The target is a phage protein from Chloroflexota: MLQQITIETSNINEFKPILLSALEREIHLVEYAILRTQERLAEFEKKFGMSTGEFERRFKPGDLEETLDFIEWWGEVKTLRLLDEKLTVVKAARIK

The starting nanobody, numbered sequentially along its chain, is: QVQLQESGGGLVQAGGSLRLSCAASGSSFTILVSGWYRQAPGKQRELLASILASGGTLYADSVKDRFTISRDNAKNTVYLQINSLKPEDTAVYYCNSLAEDEDEELEFYWGQGTQVTVSS

Modelled complex:
């Protein structure tokens, strides 16, 4: 079920552009964080000669030793998932 | 309501270039932030580049020296120039735009995608 919020303003023609600008900037902030996280994942992939997909398949069931590097790598995987989820929520929203 | 249509993909040899287009259509709309993504078989969709209505841009590090995002507001079209193509760039490329339609509803729209295939 979709949820709604209501914003009341004395001047919608001036307020709406401000809201849209803030939304655009927030979207770019989240996108930047996603890109930085993907860069860090790529660094781990290069360091260990293993794709992140392969890492996930092996780390989750305990087939890999829990070294500091692998714990950090897993942390970046979880961070990317959270950022992607945030962007999905924003991109599914409608503003009327 | 707004529809996005990607075009400009195709088969290209390594080292080549393509210009992808994302044309928006519909009655009375405004395009705000737009982005380009790609998805290779068996992989997750990845963000490549994003452009604000004001012209500010972001790029994934993996493509920032080879790809350029731009927009033509008069044509309601967002472009992705993709140069120095490599076989690993082979994917379906998608555009995504935040747009305000004729009912003043703000929503993200996705295109259907355009295939880029880079042969060695």
């Amino acid at each position: 079920m979709l949820q709604q919020i209501t914003i009341e303003t004395s001047n919608i023609n001036e307020f709406k552009p401000i809201l849209l600008s803030a939304l655009e900037r927030e979207i770019h902030l989240v996108e930047y964080a996603i890109l930085r996280t993907q860069e860090r994942l790529a660094e781990f992939e290069k360091k260990f000669g293993m794709s992140t997909g392969e890492f996930e398949r092996r780390f989750k069931p305990g087939d890999l030793e829990e070294t500091l590097d692998f714990i950090e790598w897993w942390g970046e995987v979880k961070t990317l998932r959270l950022l992607d989820e945030k962007l999905t929520v924003v991109k599914a929203a409608r503003i009327k | 309501q707004v529809q996005l249509q990607e075009s400009g993909g195709g088969l290209v040899q390594a080292g080549g270039s393509l210009r992808l287009s994302c044309a928006a259509s519909g009655s009375s709309f405004t395009i705000l932030v737009s982005g380009w993504y790609r998805q290779a078989p068996g992989k997750q969709r990845e963000l490549l580049a994003s452009i604000l209505a004001s012209g500010g841009t972001l790029y994934a590090d993996s493509v920032k020296d080879r790809f350029t995002i731009s927009r033509d507001n008069a044509k309601n079209t967002v472009y992705l120039q993709i140069n120095s193509l490599k076989p690993e760039d082979t994917a379906v490329y998608y555009c995504n735009s935040l747009a305000e339609d004729e009912d003043e509803e703000l929503e993200f729209y996705w295109g259907q995608g355009t295939q880029v295939t880079v042969s060695s």

All structures and outcomes here are computed predictions, and none has been tested in the lab.

## Variant 1: p.Val33Ser

Computed binding goes down with p.Val33Ser in CDR1. Valine rests against target Glu24 and Ile27 and hydrogen-bonds to Glu24 through its backbone, while serine only grazes Glu24. Binder Leu32 and Ala53 also lose their Glu24 contacts, suggesting that nonpolar bulk here helps seat the neighboring residues. Val33 stays.

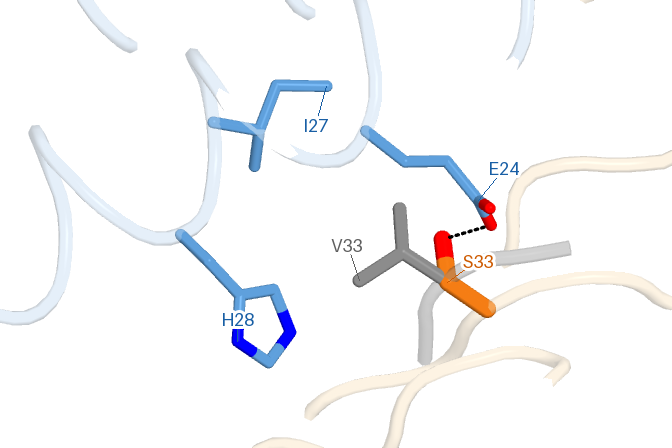
Binder p.Val33Ser, with the old side chain gray, the new one orange, and target Glu24, Ile27 and His28 blue. Each close-up shows one of several predicted models, with close polar atoms joined by dashes; a bond that most other predictions lack is treated as absent in the text.

## Variant 2: p.Tyr59Asp

The CDR2 mutation p.Tyr59Asp ranks worse and is dropped. Both side chains merely brush target Leu35, so the contacts don't explain the loss. The tyrosine may support the nanobody's own structure.

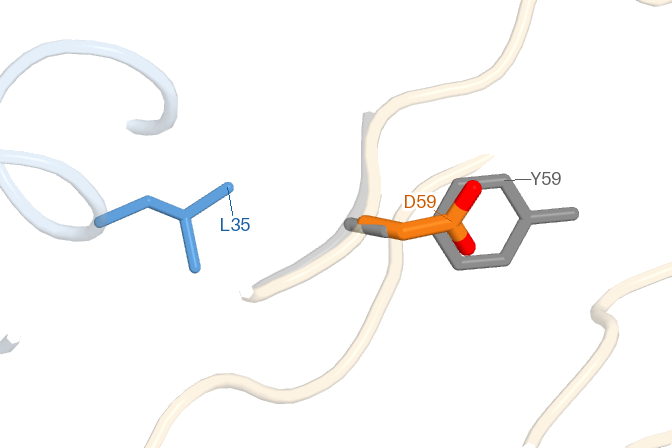
Binder p.Tyr59Asp beside target Leu35.

## Variant 3: p.Leu98Arg

In CDR3, p.Leu98Arg is a large predicted loss. Leucine lightly contacts target Leu23 and Ile27, whereas the arginine variant cannot be placed reliably. A long, charged side chain probably suits these nonpolar neighbors poorly, and leucine is retained.

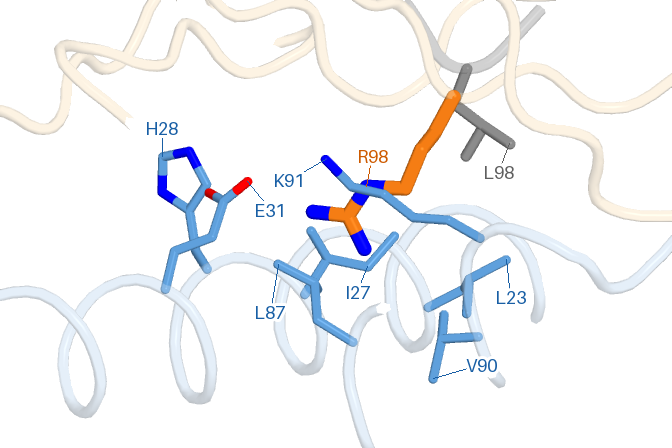
Binder p.Leu98Arg overlaid on the earlier pose, near target Leu23, Ile27 and Lys91.

## Variant 4: p.Leu58Tyr

With p.Leu58Tyr in CDR2, computed binding goes down sharply. Leucine nestles against His28, Glu31 and Tyr32 on the target helix, but no dependable complex emerges with tyrosine. The ring may be too large for that space, so far as the old contacts can tell us. Leu58 remains.

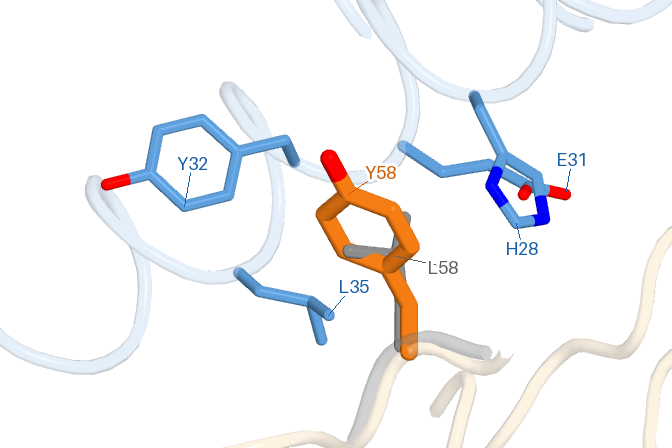
Binder p.Leu58Tyr superimposed on the earlier pose, with target His28, Glu31, Tyr32 and Leu35.

## Variant 5: p.Ser50Asn

Also in CDR2, p.Ser50Asn comes out far behind in the prediction and is discarded. Serine hydrogen-bonds to target His28 and Glu31, while the variant's placement is uncertain. Asparagine can form hydrogen bonds too, but its extra length probably spoils a close fit.

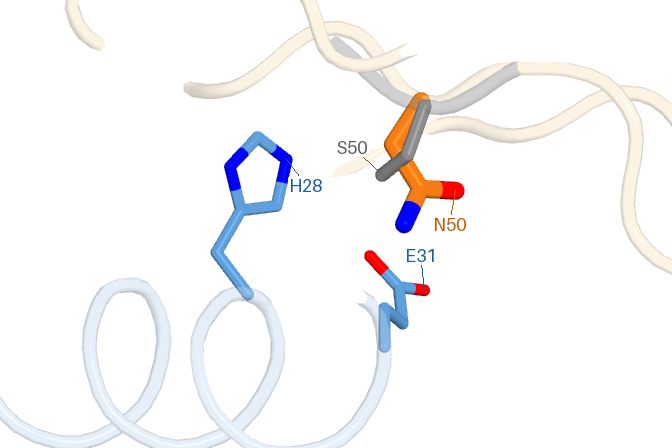
Binder p.Ser50Asn laid over the earlier pose, with target His28 and Glu31.

## Variant 6: p.Leu32Tyr

The CDR1 mutation p.Leu32Tyr is a predicted gain and enters the working design. Leucine lies against target Glu24, whereas tyrosine meets target Leu20, a helical turn away. The broad ring plausibly benefits from covering a hydrophobic partner.

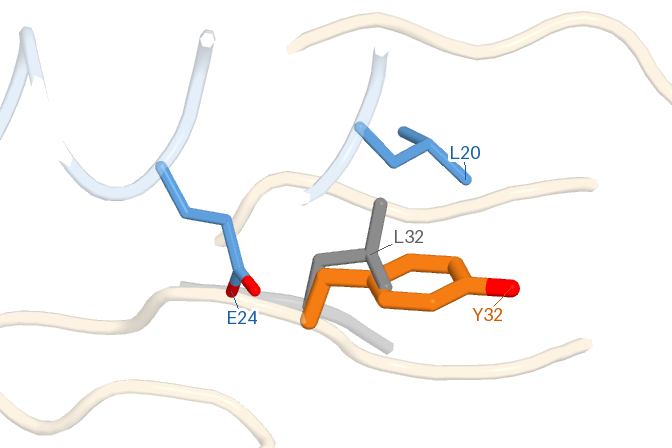
Binder p.Leu32Tyr with target Leu20 and Glu24.

## Variant 7: p.Leu52His

In CDR2, p.Leu52His ranks far worse than the new working design and is dropped. Leucine sits against target Glu24 and His28. Histidine keeps those contacts, reaches target Ile27, and hydrogen-bonds to Glu24 and Glu31.

However, binder Val33 loses its backbone bond to target Glu24, and binder Ser50 loses its bond to target His28. The new bonds appear to come at the expense of a more valuable network.

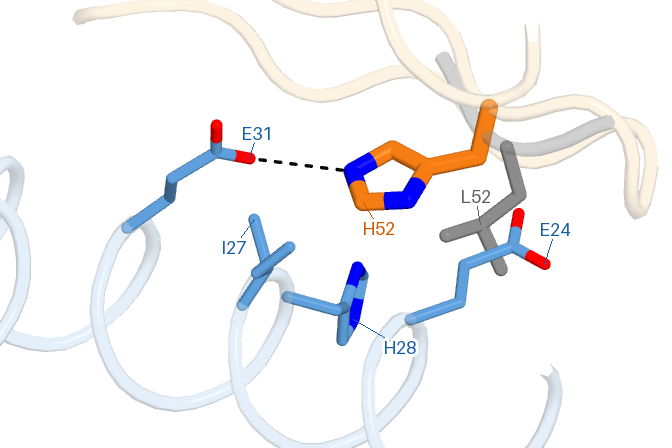
Binder p.Leu52His among target Glu24, Ile27, His28 and Glu31.

## Variant 8: p.Asp103Glu

Computed binding is essentially unchanged by p.Asp103Glu in CDR3. Neither acid makes lasting contact with the target, which fits the indifference to side-chain length. The working design keeps aspartate.

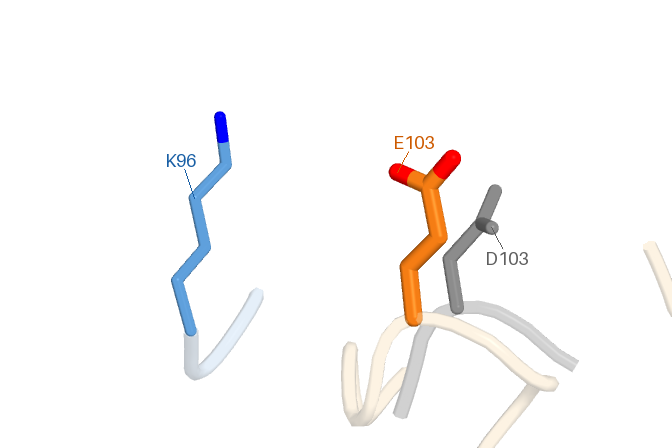
Binder p.Asp103Glu shown with target Lys96.

## Variant 9: p.Ser50Lys

The CDR2 mutation p.Ser50Lys is predicted to be very harmful. Serine bonds to target His28 and Glu31, and although lysine could in principle pair with that glutamate, no reliable arrangement results. As with asparagine, lack of room is the likely cause. Serine stays.

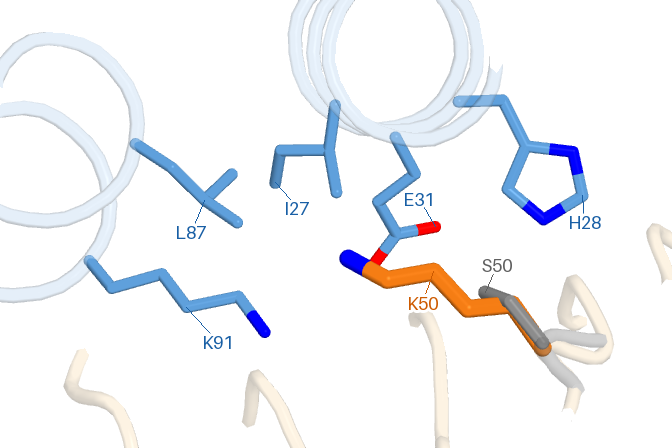
Binder p.Ser50Lys overlaid on the earlier pose, near target Ile27, His28 and Glu31.

## Variant 10: p.Ala53Ile

A large predicted loss follows p.Ala53Ile in CDR2, so alanine is kept. Its backbone hydrogen-bonds to target Glu24, while the variant has no trustworthy binding geometry. Isoleucine branches right beside the backbone and may disturb the loop shape behind that bond.

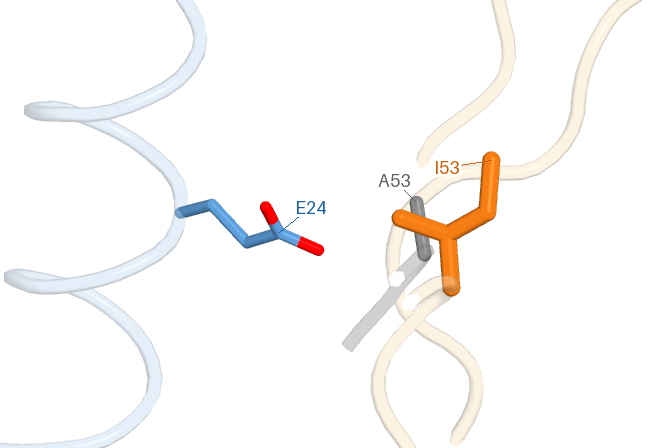
Binder p.Ala53Ile beside target Glu24.

## Variant 11: p.Gly56Trp

Computed binding falls steeply with p.Gly56Trp in CDR2. Glycine only skims target His28, yet tryptophan leaves the complex poorly defined. The ring may not fit, or the loop may need glycine's backbone freedom. The mutation is set aside.

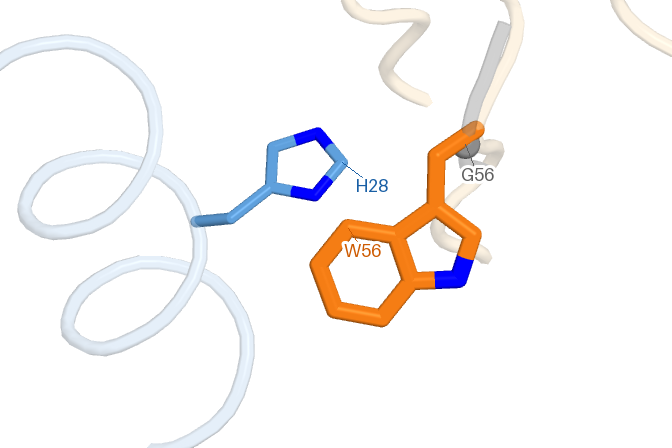
Binder p.Gly56Trp superimposed on the earlier pose, with target His28.

## Variant 12: p.Ala53Lys

In CDR2, p.Ala53Lys ranks about level with the working design and is not adopted. The backbone bond to target Glu24 survives, though binder Glu105 loses its salt bridge to target Arg94. Lysine is long but unbranched, which suggests that isoleucine's problem is shape more than size.

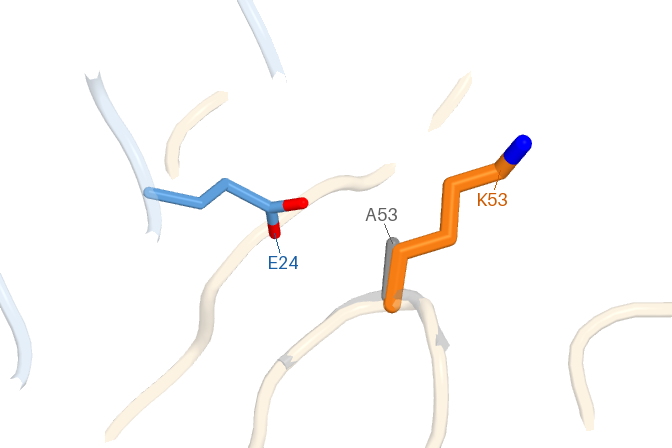
Binder p.Ala53Lys next to target Glu24.

## Variant 13: p.Glu104Gln

The CDR3 mutation p.Glu104Gln is predicted to be harmless, with no real gain. Glutamate has only glancing contacts with target Lys16, Ile95 and Lys96 in the working design, while glutamine makes a backbone hydrogen bond to Lys16. Neither that bond nor the lost charge appears decisive, and Glu104 remains.

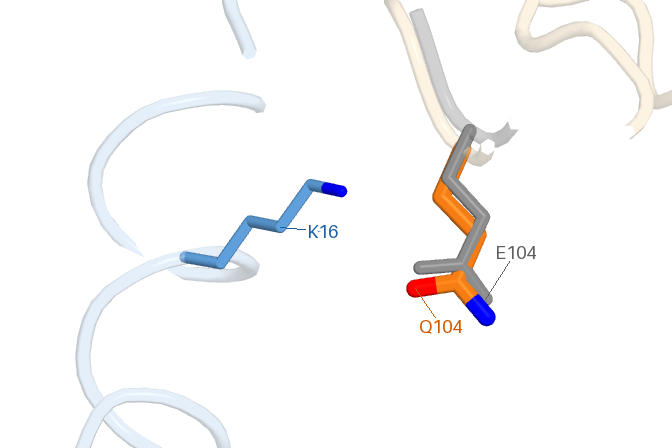
Binder p.Glu104Gln with target Lys16.

## Variant 14: p.Tyr32Phe

With p.Tyr32Phe in CDR1, computed binding holds about steady. Both rings lie against target Leu20, implying that the hydroxyl contributes little and the ring accounts for the earlier gain. Tyrosine is carried forward.

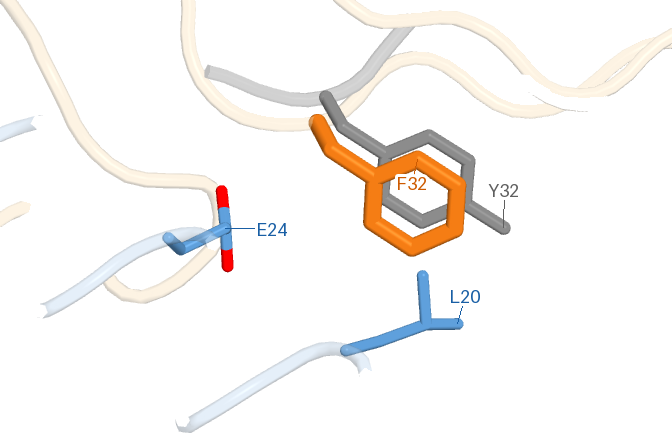
Binder p.Tyr32Phe alongside target Leu20 and Glu24.

## Variant 15: p.Tyr32Val

At the same position, p.Tyr32Val ranks far worse and is discarded. Tyrosine covers target Leu20, but the valine variant finds no convincing placement. Hydrophobicity alone seems insufficient: valine may be too short to reach the helix as leucine and the aromatic rings do.

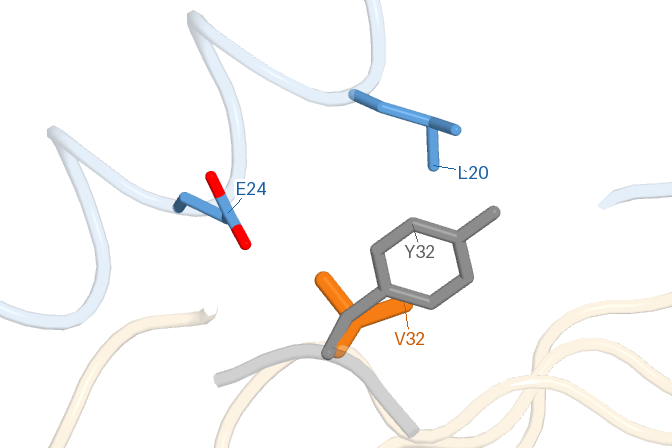
Binder p.Tyr32Val with target Leu20 and Glu24.

## Variant 16: p.Leu58Arg

The prediction puts p.Leu58Arg in CDR2 far behind. Leucine contacts target His28 and Tyr32, whereas arginine gives no dependable complex, despite target Glu31 nearby. Together with p.Leu58Tyr, this points to a preference for a compact nonpolar side chain. Leucine stays.

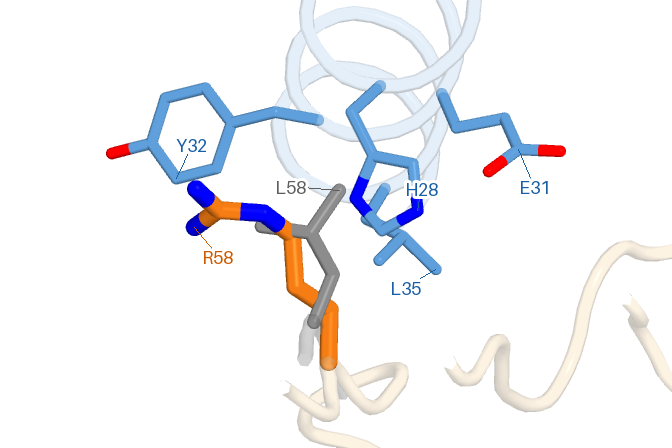
Binder p.Leu58Arg laid over the earlier pose, with target His28, Glu31, Tyr32 and Leu35.

## Variant 17: p.Val33Trp

In CDR1, p.Val33Trp is predicted to be roughly neutral, and valine is retained. Tryptophan preserves the backbone bond to target Glu24 and the packing against Glu24 and Ile27. It also reaches target Lys91 and Glu31, hydrogen-bonding to the latter, while binder Leu58 and Phe108 pick up target Leu35 and Val90, respectively. There is evidently room for a large ring, but the extra contacts bring no clear benefit.

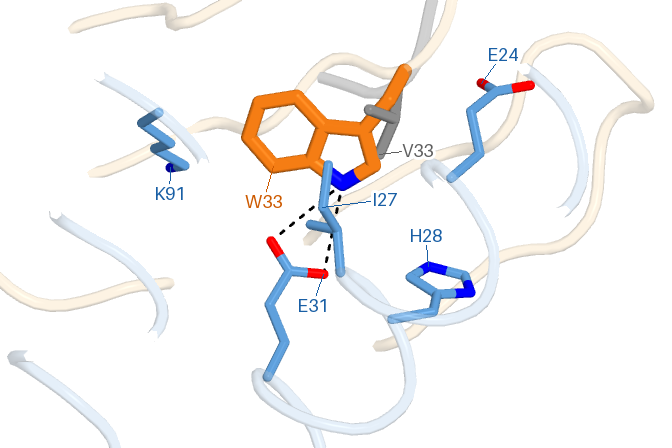
Binder p.Val33Trp among target Glu24, Ile27, His28, Glu31 and Lys91.

## Variant 18: p.Leu106Ile

Computed binding goes up with p.Leu106Ile in CDR3, and the mutation is kept. Both isomers touch target Leu20 and form a backbone-to-backbone hydrogen bond with target Ile95, but isoleucine gives up the packing against Ile95. The contacts don't explain the gain. One possibility is that isoleucine's preference for an extended backbone steadies that pairing.

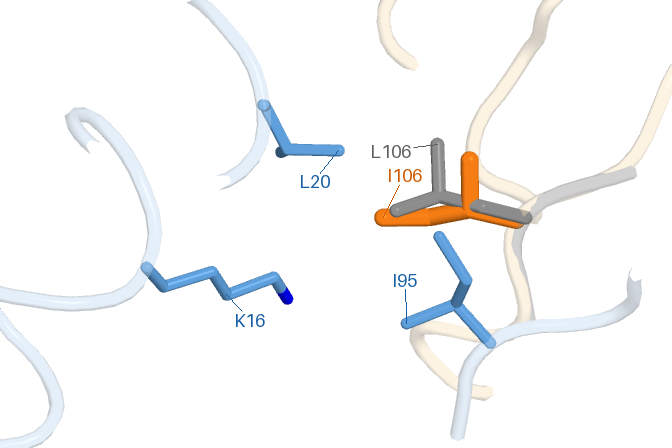
Binder p.Leu106Ile with target Lys16, Leu20 and Ile95.

## What the predictions favor

The best design carries p.Leu32Tyr/p.Leu106Ile. It ranks far better than the start, and its interface is predicted with moderate confidence.

Its sequence is: QVQLQESGGGLVQAGGSLRLSCAASGSSFTIYVSGWYRQAPGKQRELLASILASGGTLYADSVKDRFTISRDNAKNTVYLQINSLKPEDTAVYYCNSLAEDEDEEIEFYWGQGTQVTVSS

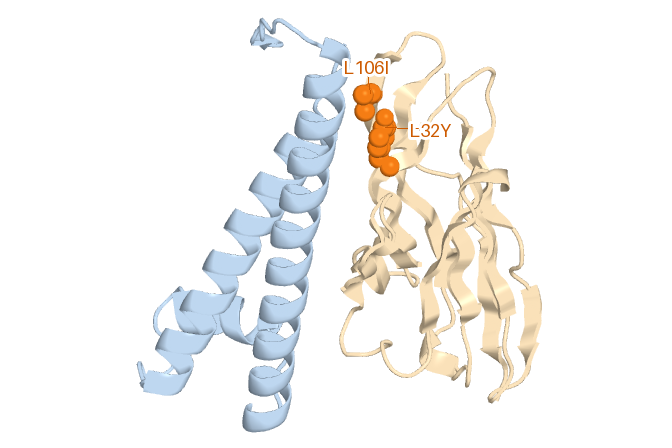
The final complex, with the target pale blue, the binder pale orange, and side chains changed from the start as orange spheres.

The predictions favor a binder that covers the target helix from Leu20 to Leu35 and pairs with the backbone of target Ile95. Against target Leu20, they prefer an aromatic ring at binder position 32 and isoleucine over leucine at 106. Along the helix, they favor nonpolar bulk at binder position 33, a small serine at 50, and leucines at 52, 58 and 98. Glycine suits position 56, and unbranched alanine or lysine suits 53.

The hydrogen bonds that appear worth preserving run from the backbone of binder residues 33 and 53 to target Glu24, and from binder Ser50 to target His28 and Glu31. Other modelled contacts are untested by mutation: binder Tyr37, Asn96 and Phe108 meet target Lys91, binder Leu47 lies against target Glu31 and Leu35, and binder Glu100 and Glu107 form salt bridges with target Lys16 and Arg94, respectively.

On the binder, the predictions argue against small side chains at 32 and 33, larger ones at 50, 56 and 58, isoleucine at 53, aspartate at 59 and arginine at 98. They also disfavor new hydrogen bonds that displace the existing ones, as seen with histidine at 52.